The starting design is a 122-residue nanobody that rests its CDRs and part of its framework against a helix of an EthD domain-containing protein from Actinomycetes, with CDR3 reaching toward the neighboring strands. All structures and binding effects here are computed, not measured.

Target: MTNAIMVVKTNPVGGREDEFNAWYSGQHVPEILRVPGFVGARRYVALDQPVDDGGDAGFRYVAIYEIEGPVPDALAALGAAGIEPSPAMDERTSVAVYTTFPPKP

Starting nanobody: QVQLVESGGGLVQAGGSLRLSCAASGRTSGILFMGWFRQAPGKERDIVAAIFLSFDGKYYADSVKGRFTISRDNAKNTVYLQMNSLKPEDTAVYYCNALYVDPRGHWLASSWGQGTQVTVSS

In silico complex, binder last:
Amino acid sequence: MTNAIMVVKTNPVGGREDEFNAWYSGQHVPEILRVPGFVGARRYVALDQPVDDGGDAGFRYVAIYEIEGPVPDALAALGAAGIEPSPAMDERTSVAVYTTFPPKP
Amino acid sequence: QVQLVESGGGLVQAGGSLRLSCAASGRTSGILFMGWFRQAPGKERDIVAAIFLSFDGKYYADSVKGRFTISRDNAKNTVYLQMNSLKPEDTAVYYCNALYVDPRGHWLASSWGQGTQVTVSS
Repeated sequence: MTNAIMVVKTNPVGGREDEFNAWYSGQHVPEILRVPGFVGARRYVALDQPVDDGGDAGFRYVAIYEIEGPVPDALAALGAAGIEPSPAMDERTSVAVYTTFPPKP
Repeated sequence: QVQLVESGGGLVQAGGSLRLSCAASGRTSGILFMGWFRQAPGKERDIVAAIFLSFDGKYYADSVKGRFTISRDNAKNTVYLQMNSLKPEDTAVYYCNALYVDPRGHWLASSWGQGTQVTVSS
């Protein structure tokens, strides 16, 4: 059972969007799903710019990863995996983790 | 990069208490969580407790719930693990870990402290 999600917002480098999407879907997502605890993923693209979201404005793509098991174990394993971003991905990123509501005791 | 310095380990009798500290320095603005992992002789490193720094969301392993409390000092980038009702099976090297977003081309990276020994004698 999924008990958390990791929400990653990204942009391609200008002029490299096709390369970015091919890499992201074809390589990056599968690499993350091989990390223990990451059990699912789905990508979304923005229909429009966010209206004043407190600093997350201007991200075109979001990936949502599902996490099962102890969240800190999964995140530590991800940090240890040495996964590198593509040069086609812009350096500005947003990463957030959410657990179920209400939170488990 | 983030550097972590642990302190507070030692030898204690079963039923006793210890408080571990982990101070983070360097580029601390991107830290998502800090936590404590432990490794007993002959075992793999396991999560003990973690705190997510924006809203102080906390996680505890089942084996320590009700006995250990994780907390932090926002002003000092320091995380504490208060360990009460210690048992011999809590004997391990305790490692501090921080997971952070690295804006220089690594989107997620972690740092580990060198570890602090906790020994609980019966």

Binder Phe33, Phe37, Ile47, Ala50, Phe52, Tyr59 and Leu99 form a largely hydrophobic cradle for target Pro70, Pro72, Asp73, Leu75 and Ala76. Further along CDR3, Trp107 sits among target Met6, Val8, His28, Ile32, Leu78 and Val95.

The first mutant is p.Leu99Phe + p.Leu108Met + p.Ser110Asp, and predicted affinity is roughly maintained. Phe99 keeps target Leu75 and adds Gly79, but Met108 gives up target Leu78, Asp110 has no steady partner, and binder Trp107 loses target His28 and Ile32. Gains and losses may cancel. The starting sequence remains the working design.

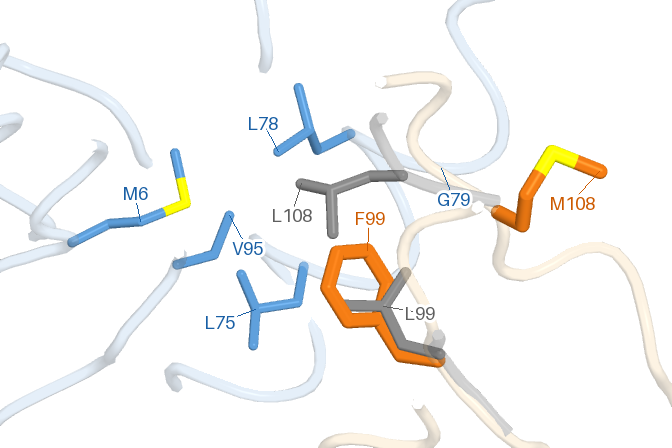
Mutations p.Leu99Phe + p.Leu108Met near target Leu75, Leu78 and Gly79, with old side chains gray, new ones orange and target residues blue. Throughout, dashed lines are the polar contacts of just the one model drawn; the description keeps to bonds found in a majority of the models.

When p.Ala109Arg is introduced, predicted binding improves. This CDR3 alanine only grazes target Gly79, whereas arginine hydrogen bonds to the backbone of target Ile83 and forms a salt bridge with Glu84. A long, positive donor plausibly suits this acidic loop well enough to offset binder Trp107 losing target Met6 and Val95. Arg109 is carried forward.

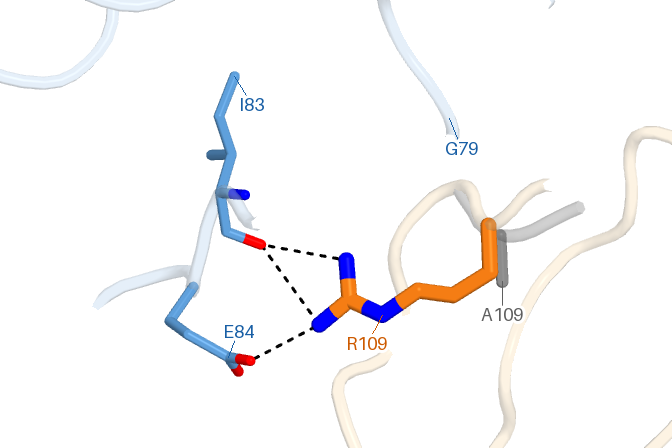
Mutation p.Ala109Arg beside target Gly79, Ile83 and Glu84.

Relative to the working design, p.Ala50Glu + p.Tyr59Trp + p.Leu108Glu is predicted to strongly disfavor complex formation. The mutant cannot be placed reliably, so its contacts are unknown. The original residues cover target Pro70, Pro72 and Val95. Charges on those nonpolar surfaces could be costly, as could the bulkier ring, but no single mutation can be blamed.

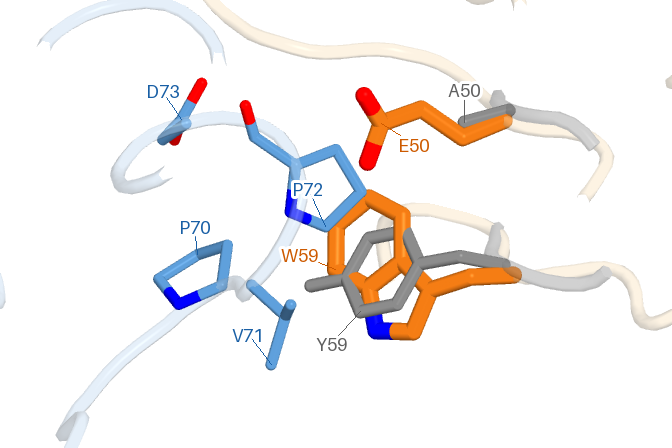
Mutations p.Ala50Glu + p.Tyr59Trp laid onto the earlier pose, near target Pro70, Pro72 and Asp73.

With p.Phe52Leu in place, the nanobody is expected to bind far more loosely. Phe52, in CDR2, lies against target Leu75, while leucine only brushes Val71 and Leu75. The pose shifts, and binder Ile47 loses its contact with target Pro70 and its backbone hydrogen bond to Asp73. Hydrophobicity alone seems insufficient without the ring's size and shape, so Phe52 stays.

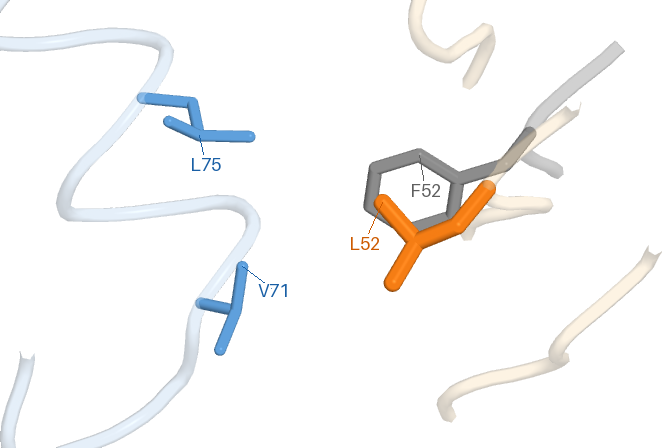
Mutation p.Phe52Leu beside target Val71 and Leu75.

Benchmarked against the working design, p.Tyr59Thr ranks far lower for predicted binding. The CDR2 tyrosine spans target Pro70 and Pro72, but threonine reaches only Pro72. Aromatic rings stack well against proline, and the short side chain probably cannot replace that surface.

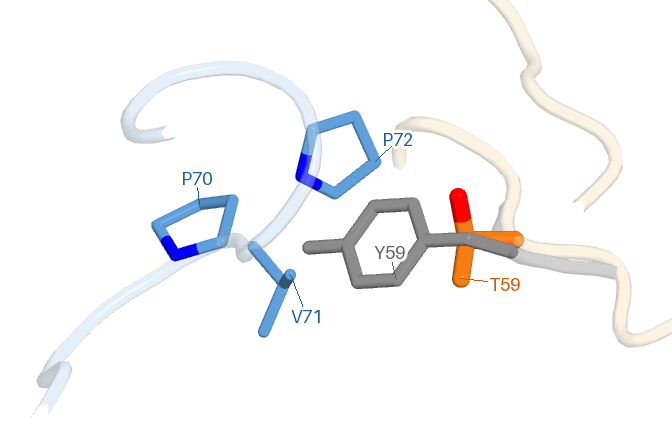
Mutation p.Tyr59Thr beside target Pro70, Val71 and Pro72.

Next is p.Ser110Gln, and predicted affinity worsens. Ser110 sits against target Gly79, with a hydrogen bond to the backbone of Ala76 and a backbone-to-backbone bond with Gly79. Glutamine touches target Gly79 and Ala80 but makes neither bond, and binder Phe37 loses target Pro72 and Asp73. Serine, which is kept, seems better sized for this close approach to the helix.

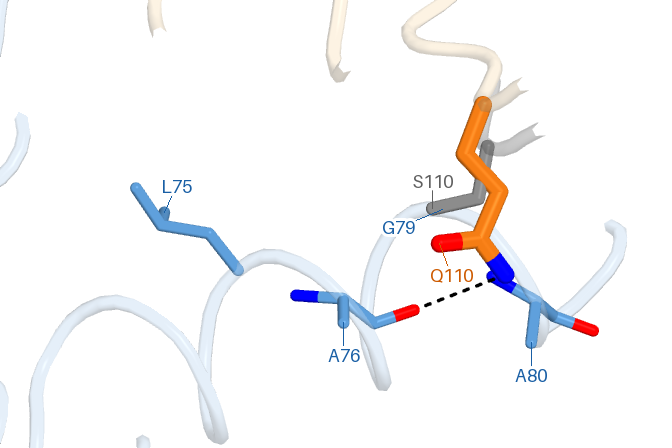
Mutation p.Ser110Gln near target Ala76, Gly79 and Ala80.

When p.Phe52Asp + p.Tyr59Ile + p.Ser110Thr goes into the working design, modelled binding declines sharply. No trustworthy pose emerges. Removing the rings that cover target Leu75, Pro70 and Pro72 is a likely cause, given the earlier single mutants, though threonine's own effect cannot be separated.

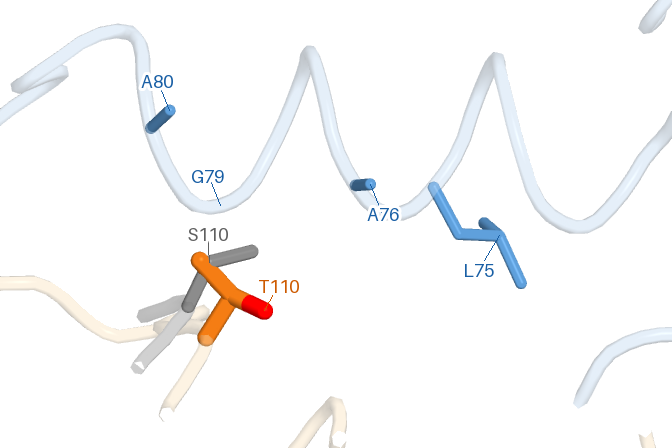
Mutation p.Ser110Thr near target Leu75, Ala76, Gly79 and Ala80.

Compared with the working design, p.Leu99Lys + p.Gly105Arg + p.Arg109Asn is computed to make complex formation much less favorable. Again the placement is uncertain. Lysine puts a charge where leucine meets target Leu75, asparagine may be too short to reach target Ile83 and Glu84, and arginine adds bulk and charge near target Pro85. Any of these could contribute, and none is kept.

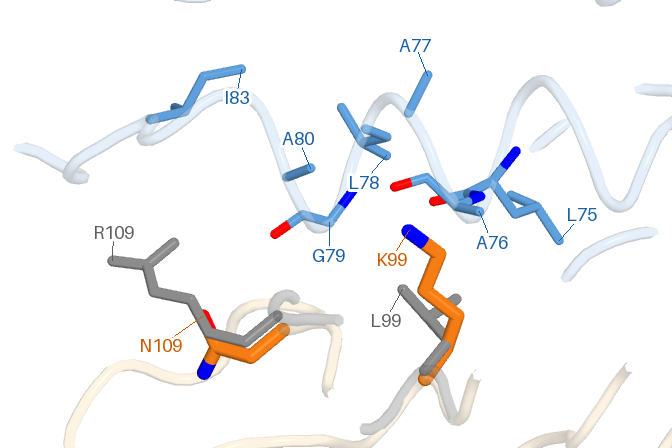
Mutations p.Leu99Lys + p.Arg109Asn laid onto the earlier pose, near target Leu75, Gly79 and Ile83.

Once p.Gly105Leu is made, the nanobody is predicted to bind more tightly. Glycine skims target Pro85, and leucine lightly touches both Pro85 and Met89. Extra nonpolar surface may help, but the contacts do not really explain the gain, especially as binder Arg109 loses its salt bridge to target Glu84. Leu105 joins the working design.

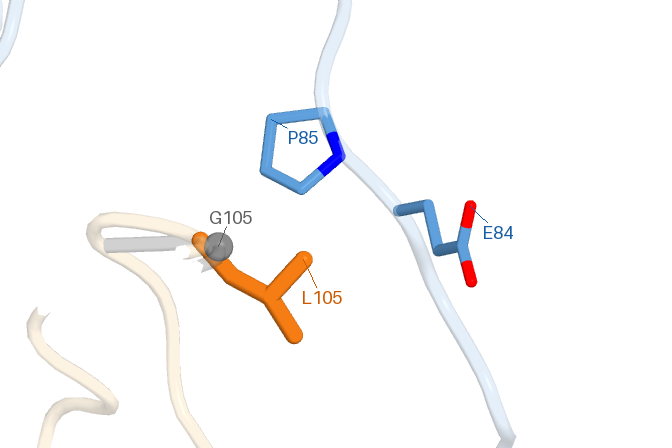
Mutation p.Gly105Leu beside target Glu84 and Pro85.

Set against that updated design, p.Val101Leu + p.His106Gly + p.Trp107Leu ranks higher for predicted binding. Leu101 grazes target Thr93 and Val95, where valine by now has no steady contact. Gly106 drops histidine's interactions with target Glu91 but keeps the backbone hydrogen bond to Thr93. Leu107 gives up tryptophan's contacts with target Val8, His28, Ile32 and Thr93, retains Ile83 and Pro85, and adds Glu84 and Met89. Binder Leu105 also settles onto target Pro85. CDR3 seems to fit this target loop better, although credit belongs to the set, and all three mutations are carried forward.

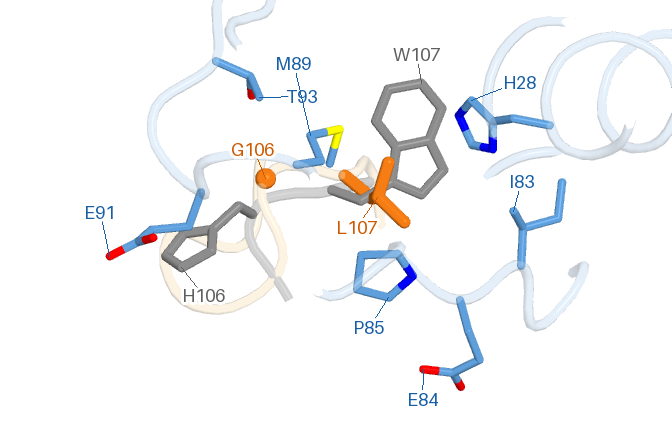
Mutations p.His106Gly + p.Trp107Leu among target Ile83, Glu84, Pro85, Met89, Glu91 and Thr93.

For p.Leu99Arg, predicted affinity is far worse, and the mutant has no dependable pose. Leu99 faces target Leu75, which offers a charge nothing to pair with. A nonpolar preference would also fit the tolerated mutant containing Phe99 and the poor one containing Lys99.

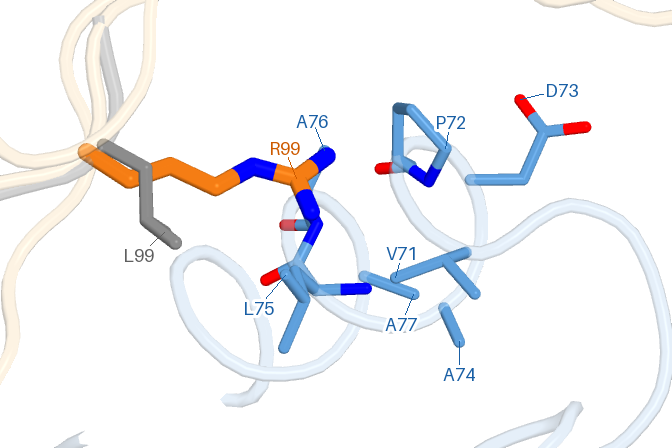
Mutation p.Leu99Arg laid onto the earlier pose, near target Pro72, Leu75 and Ala76.

When p.Leu107Arg is introduced, computed binding falls steeply. Arginine keeps target Pro85 and hydrogen bonds to the Ile83 backbone, but loses leucine's broader packing along the loop. Binder Arg109 loses its own bond to target Ile83, and binder Gly106 its bond to target Thr93. The new hydrogen bond apparently costs more than it returns, so Leu107 stays.

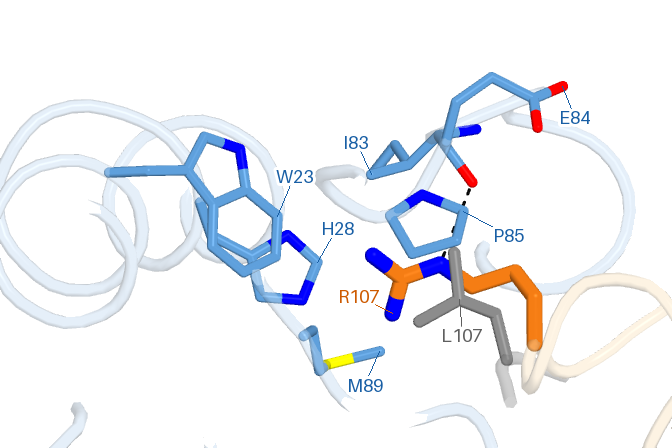
Mutation p.Leu107Arg near target Ile83, Glu84, Pro85 and Met89.

Relative to the working design, p.Pro103Tyr seems to leave modelled complex formation about the same. Either residue makes only glancing contact with target Glu91, suggesting that this CDR3 position is peripheral. Proline is retained.

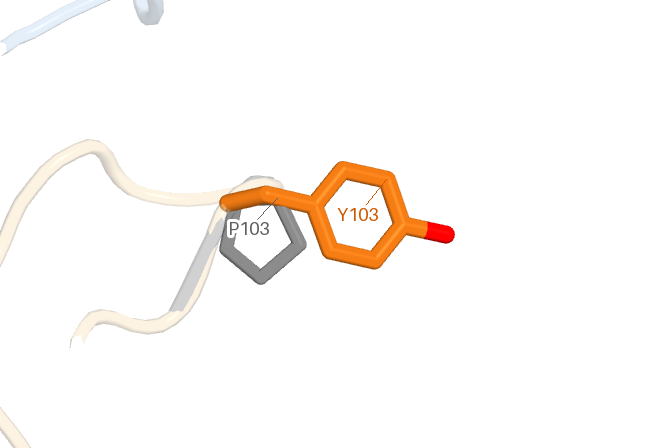
Mutation p.Pro103Tyr, with no target residue close enough to draw.

With p.Phe52Met, the nanobody is expected to bind much more loosely. Methionine contacts target Pro72 instead of Leu75, and binder Ser110 loses its packing and backbone bond with target Gly79. As with leucine here, an aliphatic chain appears unable to stand in for the ring.

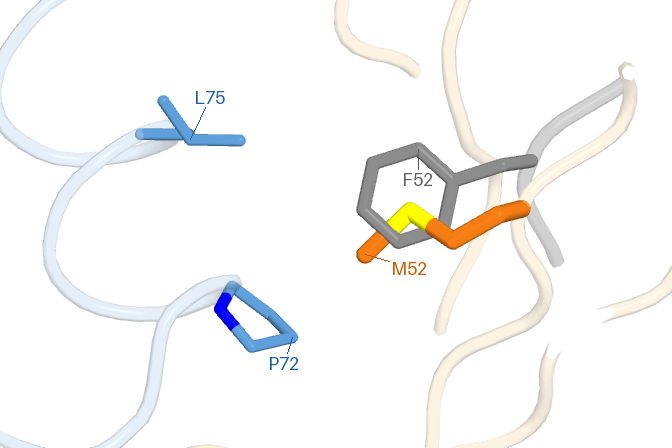
Mutation p.Phe52Met beside target Pro72 and Leu75.

Benchmarked against the working design, p.Leu105Ile + p.Leu107Phe + p.Arg109Thr ranks far lower for predicted binding. Ile105 has only a light touch on target Pro85. Phe107 reaches target His28, Ile32 and Leu78 but leaves Glu84 and Met89. Thr109 lacks the hydrogen bond to target Ile83, and binder Ser110 loses its bond to target Ala76. Those missing bonds may outweigh the new packing, though the mutations are not separated.

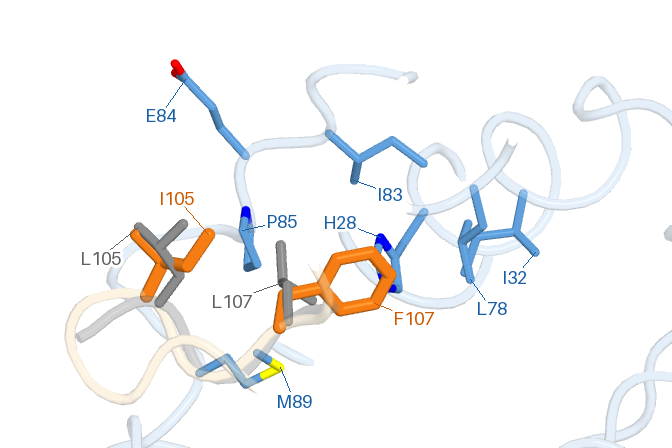
Mutations p.Leu105Ile + p.Leu107Phe among target His28, Ile32, Leu78, Ile83, Pro85 and Met89.

For p.Gly106Asp, predicted affinity worsens greatly. Aspartate lies against target Met89 and Thr93, but the backbone hydrogen bond to Thr93 disappears, and binder Leu107 loses target Met89. Both histidine and glycine support that bond, so the trouble may be aspartate's shape or its charge near target Glu91, more than simply having a side chain.

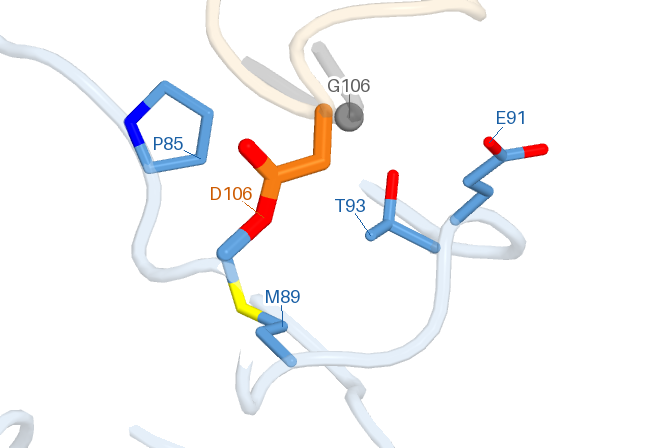
Mutation p.Gly106Asp near target Pro85, Met89, Glu91 and Thr93.

The best design overall is p.Val101Leu + p.Gly105Leu + p.His106Gly + p.Trp107Leu + p.Ala109Arg. Its predicted binding is far better than that of the start, and its interface is modelled with confidence.

Final nanobody: QVQLVESGGGLVQAGGSLRLSCAASGRTSGILFMGWFRQAPGKERDIVAAIFLSFDGKYYADSVKGRFTISRDNAKNTVYLQMNSLKPEDTAVYYCNALYLDPRLGLLRSSWGQGTQVTVSS

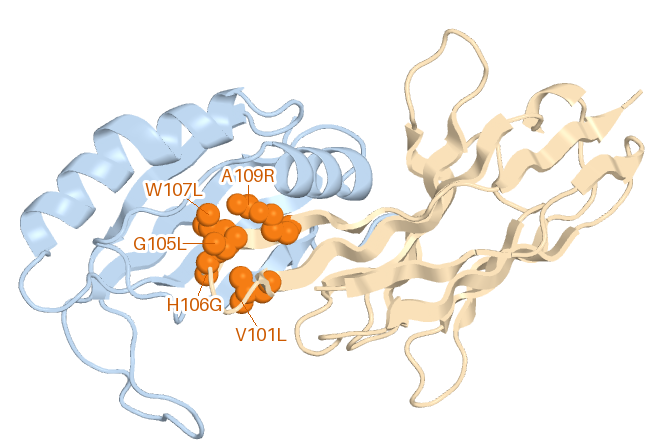
The whole final complex, with the target pale blue, the binder pale orange and side chains that differ from the start as orange spheres.

At the target helix, the predictions favor keeping the original cradle: aromatic binder Phe52 and nonpolar Leu99 against target Leu75, and the ring of binder Tyr59 across target Pro70 and Pro72. Binder Phe33, Phe37, Ile47 and Ala50 complete that surface, though none is tested alone. A small, polar Ser110 ties the binder to the backbone of target Ala76 and Gly79.

Along the adjoining target loop, they favor leucines at binder positions 105 and 107 around target Pro85, a long donor such as Arg109 for the backbone of target Ile83, and a residue at binder position 106 that preserves the backbone bond to target Thr93. They argue against aliphatic replacements for binder Phe52, shortening Tyr59, lengthening Ser110, and placing arginine at 99 or 107 or aspartate at 106.